Designing a minibinder against a bacterial DUF3237 family protein

A tryptophan, with its broad double ring, is the most distinctive residue of this site on a bacterial DUF3237 family protein. It sits on one of several strands that, with a helix and some loops, face a 66-residue minibinder of two helices.

Target sequence: MNSQMIESNITNAVKYLFDEQIVLTGITEYGISWEEMLNGEVQIPQNGARFDITFEGNVVGDAIKGVIKGTDYLEIRTDGKFMLHIQARIVTDDGETIAVKETGISTPGDNGIARLNLNMDFYTSAGKYNWLNSKQVWAVGEVDMINGLVNMKGYSN

Starting binder: SLEEEHARLLIQNRDANQRYFAELEENADDDEKFAEIDERYDEAMDKYFEKIAEVEAELEEEEAAQ

The predicted pose of the binder on its target:
């Protein structure tokens, strides 16, 4: 077996699936101000902080195109690591509905930009899209924390 | 090739993220383990981010040269 064939097989294990363009639309606070925490005016408590962050946006791809809406049930550890727990839905341009459950990490970067790493689980009974139910899907992207803008690329096996 | 390296990095990212959550769940009551788990994840992500920006920039150059 030569290394050219081995390397070619690896590209078959990762398929680009979609882009997401997301706007954060609302925040529910549970005793700690989101703005004050981001500005450094309040420390994250020893037991962490909790926020619900609503969002909406577009999913753009050859196999999936539509509008996504959901909520990040965000947990922030006392060391500042953002633990994302998302439930969302996609309404496709052709009128089907896909459930999405996401888990992941947001890591602070430069200039108010955070890096996102998400695992995504899809569910639908709609026949055109139910191939998603068995796919291993993940996404990488960036959050502009100041402006509430998210850009993600999604990949599957 | 650049395409193969890109795919390899994306798989490494997926695997690191999945491993991280699995390890946190398995060790939920052991704070000393959290530091070890965090260190492994942060090291994997640092390596990923160093390489992925370079590889994607090179892929864009390669595509533009067509």

All structures and binding effects here are computed, and confirming them would take experiments. Each trial alters the current lead, which at first is the starting binder.

Problem 1. Does swapping S to D at position 1 and R to L at position 14 enhance affinity?

Solution. No, predicted affinity is diminished. The binder's first residue only grazes target E7 either way. On helix 1, leucine rests against target Q136 and W138 as arginine does, but cannot keep the hydrogen bond to Q136. That loss may matter, though the swaps are not separated.

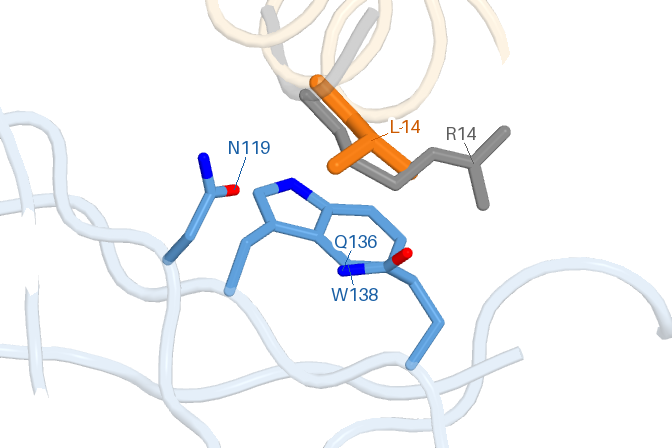
R to L at position 14, with the old side chain gray, the new one orange, and target N119, Q136 and W138 blue. Only one of the repeated predictions is pictured each time, with dashes for its possible hydrogen bonds; the text goes by what most predictions agree on, which may be fewer bonds.

Problem 2. In your view, do E to G at position 4 and Y to H at position 41 make the binder stick better?

Solution. No, modelled binding is worse. Glycine gives up most of glutamate's contact with target E7, I10 and T11, plus a hydrogen bond to the S8 backbone. On helix 2, histidine only brushes target I105, where tyrosine lies snugly. These losses seemingly outweigh a new hydrogen bond from binder S1 to target E7.

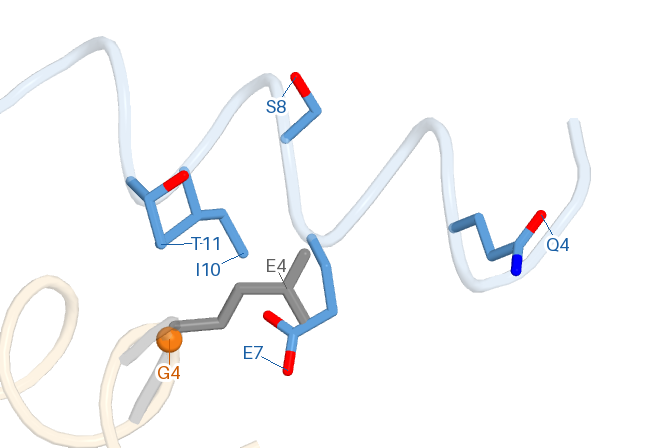
E to G at position 4, with target E7, S8, I10 and T11.

Problem 3. What does L to F at position 24 do to affinity?

Solution. It leaves predicted affinity about the same. Leucine on helix 1 hardly reaches target M83 and phenylalanine finds no lasting contact, so the swap is not kept.

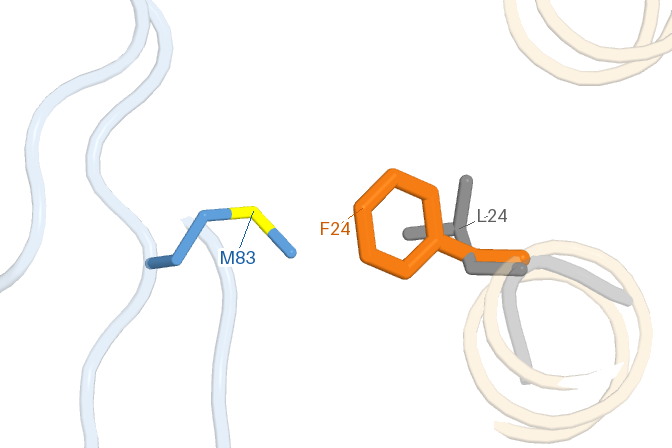
L to F at position 24, with target M83.

Problem 4. Does L to I at position 10 render the binder less effective?

Solution. Yes, it is predicted to be less effective. Both side chains reach from helix 1 to target V14 and Y155, but the contact and backbone hydrogen bond with target W138 disappear. Isoleucine branches nearer the backbone, which may fit less well.

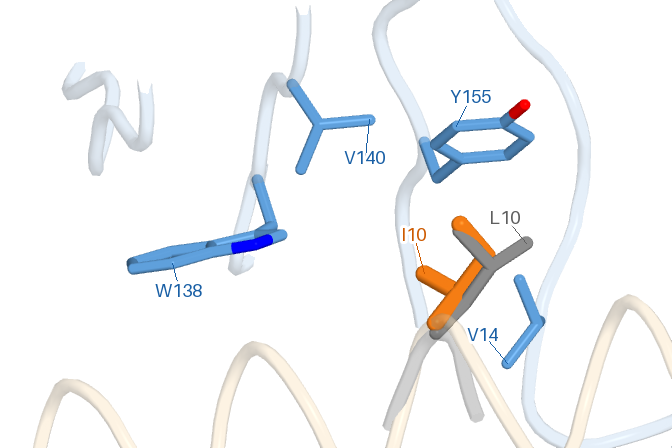
L to I at position 10, with target V14, W138 and Y155.

Problem 5. Should we prioritize A to V at position 16 with N to F at position 17?

Solution. Yes, predicted binding rises, and this becomes the current lead. Position 16 makes no lasting contact either way. At position 17 on helix 1, asparagine meets only target N117, whereas phenylalanine spreads over G104, I105, N117, L118 and N119. A flat ring plausibly suits the space above a glycine in a strand, though this trial alone cannot divide the credit.

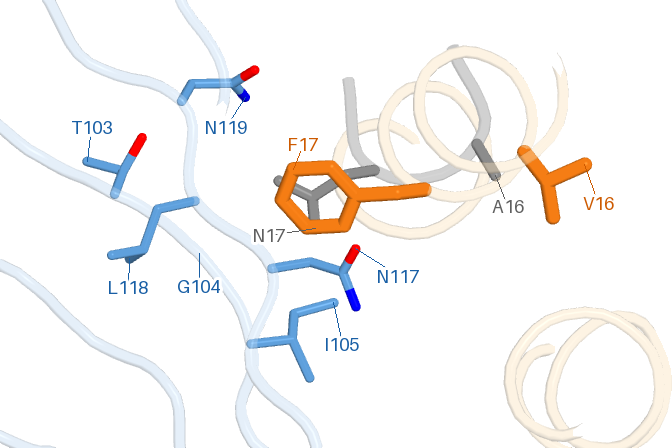
N to F at position 17 and A to V at position 16, with target G104, I105, N117 and N119.

Problem 6. If the binder carried F to Y at position 17 and L to D at position 24, would binding get stronger?

Solution. No, it is expected to weaken greatly. Tyrosine keeps the ring's contacts and adds a hydrogen bond to the target's T103 backbone. Aspartate trades nonpolar contact with target M83 and I105 for a salt bridge to R77. Stripping water from these polar groups may cost more than their bonds repay.

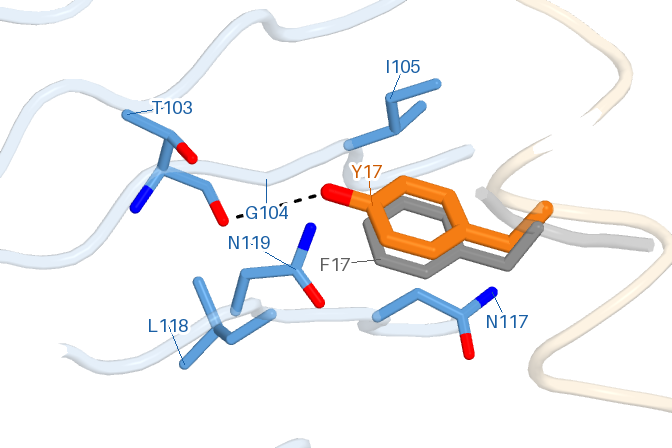
F to Y at position 17, with target T103, G104, I105 and N117.

Problem 7. Do A to V at position 7 and L to I at position 10 enhance affinity over the current lead?

Solution. No, computed affinity is diminished. Valine on helix 1 meets target I10, T11 and V14 just as alanine does, while isoleucine exchanges target V14 for W138. The position 10 swap is already unfavorable alone in the starting binder, so valine's share is unclear.

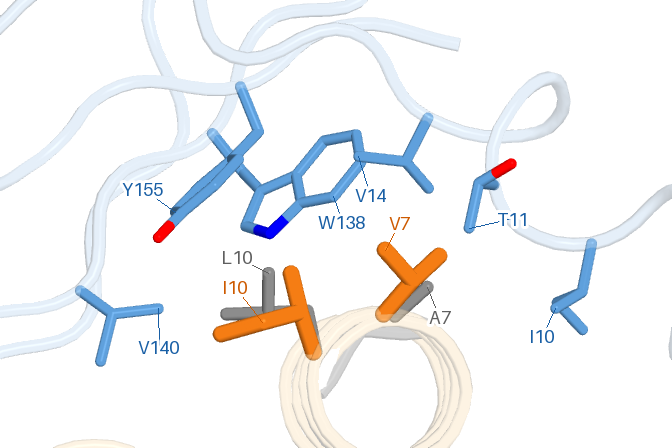
A to V at position 7 and L to I at position 10, with target I10, T11, V14, W138 and Y155.

Problem 8. Would you say F to H at position 17 makes the binder stick better?

Solution. No, it makes predicted binding worse. Histidine keeps target G104 and N117 but loses I105, L118 and N119. A smaller, more polar ring apparently covers these strands less well.

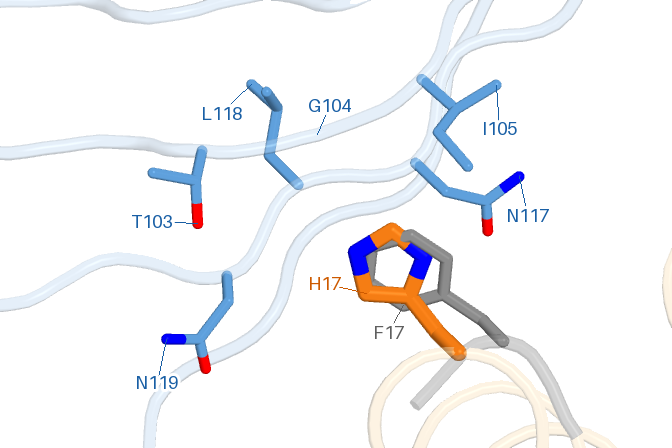
F to H at position 17, with target G104, I105, N117 and N119.

Problem 9. What does F to I at position 17 do to affinity?

Solution. It sharply reduces predicted affinity. Of the ring's partners, only target N117 remains. Isoleucine is hydrophobic too, so this patch probably asks for breadth and flatness as well.

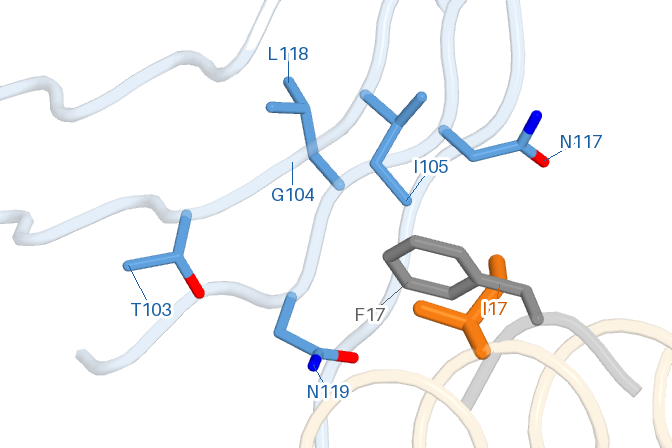
F to I at position 17, with target G104, I105, N117 and N119.

Problem 10. Do R to T at position 8 and E to I at position 56 render the binder less effective?

Solution. Yes, far less effective, as modelled. Position 8 skims target I10 either way. On helix 2, isoleucine loses glutamate's contact with the oppositely charged target K153, and binder L10 also leaves target V14. These modest changes do not fully explain so large a drop.

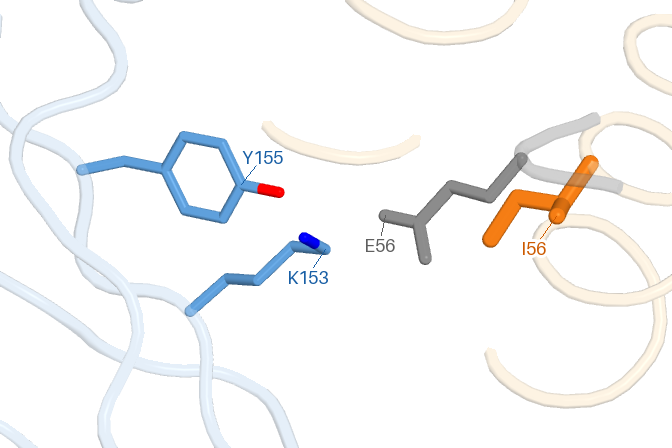
E to I at position 56, with target K153 and Y155.

Problem 11. Should we prioritize F to N at position 17?

Solution. No, predicted binding falls. The restored asparagine again touches only target N117. Because binder V16 stays in place, this trial isolates the phenylalanine and supports its part in the earlier gain.

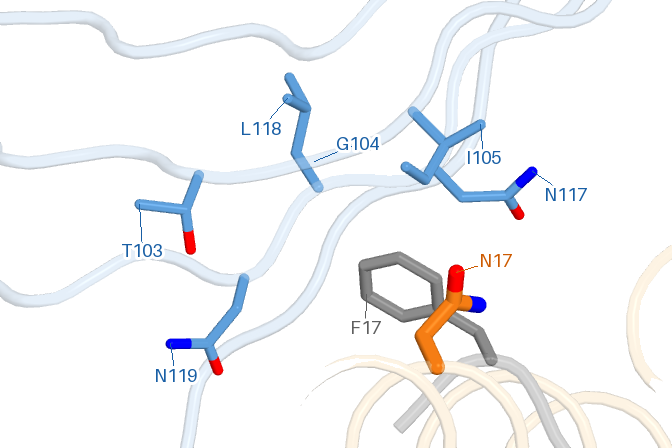
F to N at position 17, with target G104, I105, N117 and N119.

Problem 12. If the binder carried A to V at position 7 alone, would binding get stronger?

Solution. No, it is predicted to weaken. The target neighbors remain I10, T11 and V14, but binder L10 loses target V14 and more distant contacts shift. The extra bulk may nudge the binder out of a close fit against the target's helix.

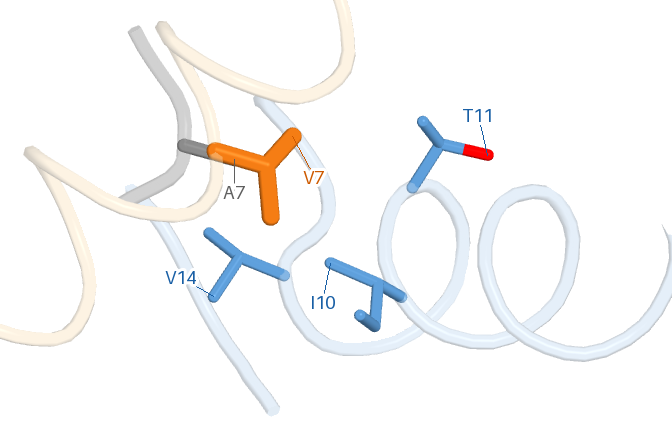
A to V at position 7, with target I10, T11 and V14.

Problem 13. Does D to N at position 38 enhance affinity over the current lead?

Solution. Yes, predicted affinity is enhanced, and the swap joins the current lead. Aspartate on helix 2 forms a salt bridge with target R77 but sits near the negative target D79. Neutral asparagine hydrogen-bonds to D79 and leans against target K81, while binder F34 and A35 gain contact with target M83 and D79, respectively. Relieving the repulsion seems worth more than the salt bridge.

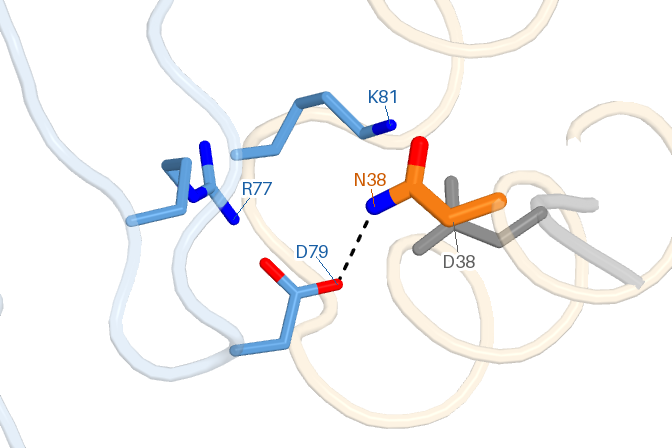
D to N at position 38, with target R77, D79 and K81.

Problem 14. In your view, do E to I at position 3 and A to L at position 7 help the binder stick?

Solution. No, modelled binding is much worse. Position 3 loses a faint touch on target T11. Leucine reaches target V14 but loses target I10, as do binder E4 and I11. Crowding at position 7 would fit the valine result, although either swap could contribute.

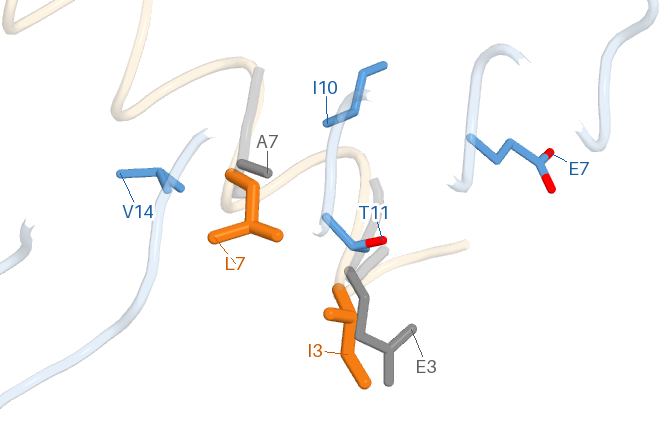
A to L at position 7 and E to I at position 3, with target E7, I10, T11 and V14.

Problem 15. What do F to T at position 49 and E to G at position 56 do to affinity?

Solution. They reduce computed affinity. On helix 2, the smaller threonine keeps target R115 but no longer reaches V140, and glycine drops light contacts with target K153 and Y155. A new salt bridge from binder E60 to target K153 apparently cannot offset the lost surface.

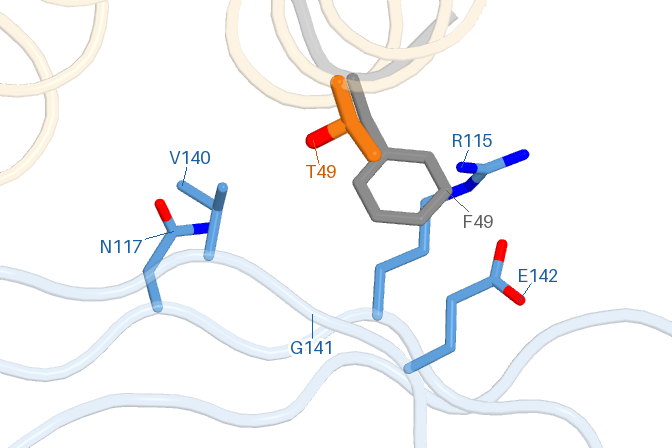
F to T at position 49, with target R115 and V140.

Problem 16. Does Q to W at position 18 render the binder less effective?

Solution. Yes, it is expected to be less effective. Glutamine on helix 1 hydrogen-bonds to target N119 and Q136. Tryptophan keeps the N119 bond and lies against target Q136 and W138, but the Q136 bond goes, and binder Y20, L24 and F34 lose interactions. The bulky ring may disturb the wider fit.

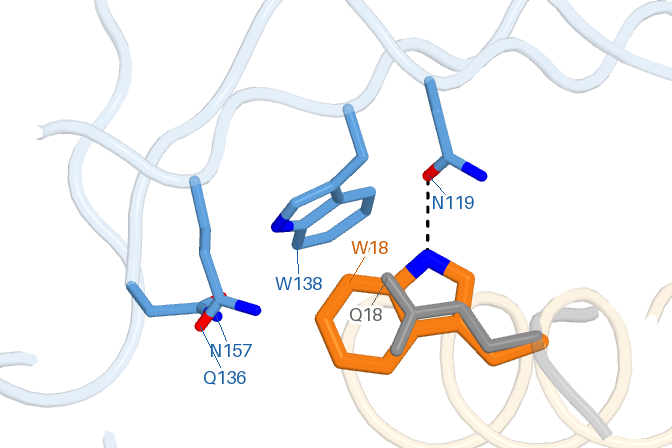
Q to W at position 18, with target N119, Q136 and W138.

Problem 17. Should we prioritize E to V at position 4 with L to I at position 24?

Solution. No, predicted binding falls steeply. Valine removes a like-charge pairing with target E7 but loses T11. Isoleucine slips off target I105 and scarcely reaches M83. Both side chains branch near the backbone, which helices tend to disfavor, so lost contact and helix strain may each contribute.

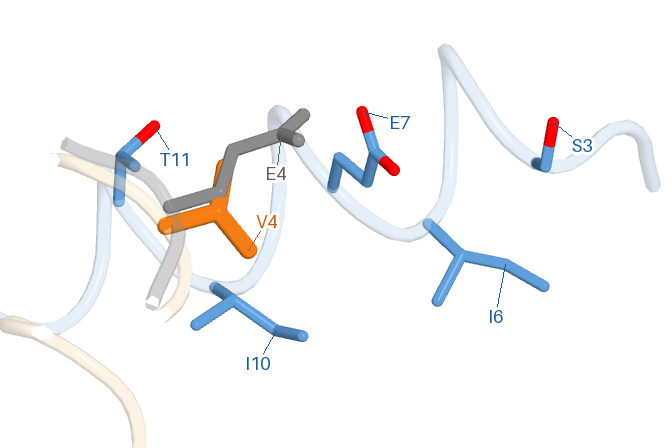
E to V at position 4, with target E7, I10 and T11.

Problem 18. If the binder carried F to E at position 21 and M to V at position 45, would binding get stronger?

Solution. No, predicted binding stays about the same, and the current lead stands. On helix 1, glutamate trades the ring's contacts with target M83, T103, G104 and I105 for a hydrogen bond to N119. On helix 2, valine settles against target R115, which methionine only brushes. Gains may balance losses, but the contacts do not clearly explain why losing the ring is tolerated.

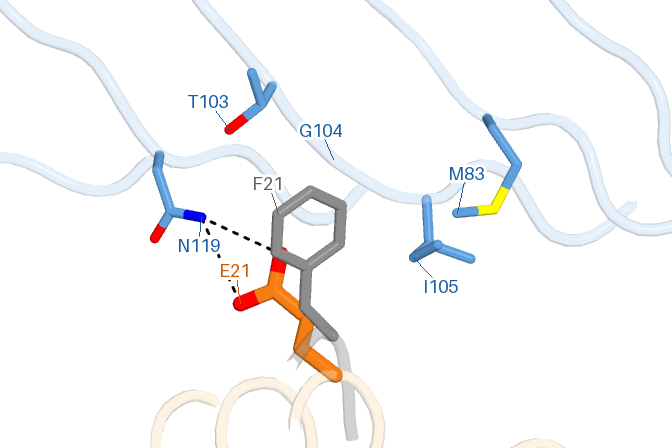
F to E at position 21, with target M83, T103, I105 and N119.

The best design overall carries A to V at position 16, N to F at position 17 and D to N at position 38. It is predicted to bind far better than the starting binder, with a confidently modelled interface.

Final binder: SLEEEHARLLIQNRDVFQRYFAELEENADDDEKFAEINERYDEAMDKYFEKIAEVEAELEEEEAAQ

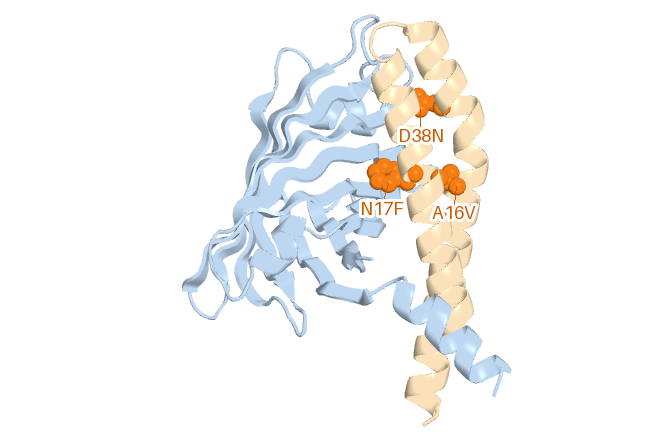
The final complex, with the target pale blue, the binder pale orange, and side chains that differ from the start as orange spheres.

What does this target want from a binder? The predictions favor a flat, nonpolar phenylalanine at position 17, covering the target's strands around G104, I105 and N117, over histidine, isoleucine or asparagine. At position 38 they favor a neutral amide beside target D79. Along helix 1 they prefer a small alanine at 7, leucine at 10 and a hydrogen-bonding glutamine at 18.

Less certainly, because the evidence comes from paired swaps, they favor keeping binder E4 against the target's helix, R14 by target Q136, L24 by target M83, F49 by target V140 and E56 near target K153. They discourage added bulk at positions 7 and 18, isoleucine at 10 and 17, and negative charge at 38, even when that charge makes a salt bridge.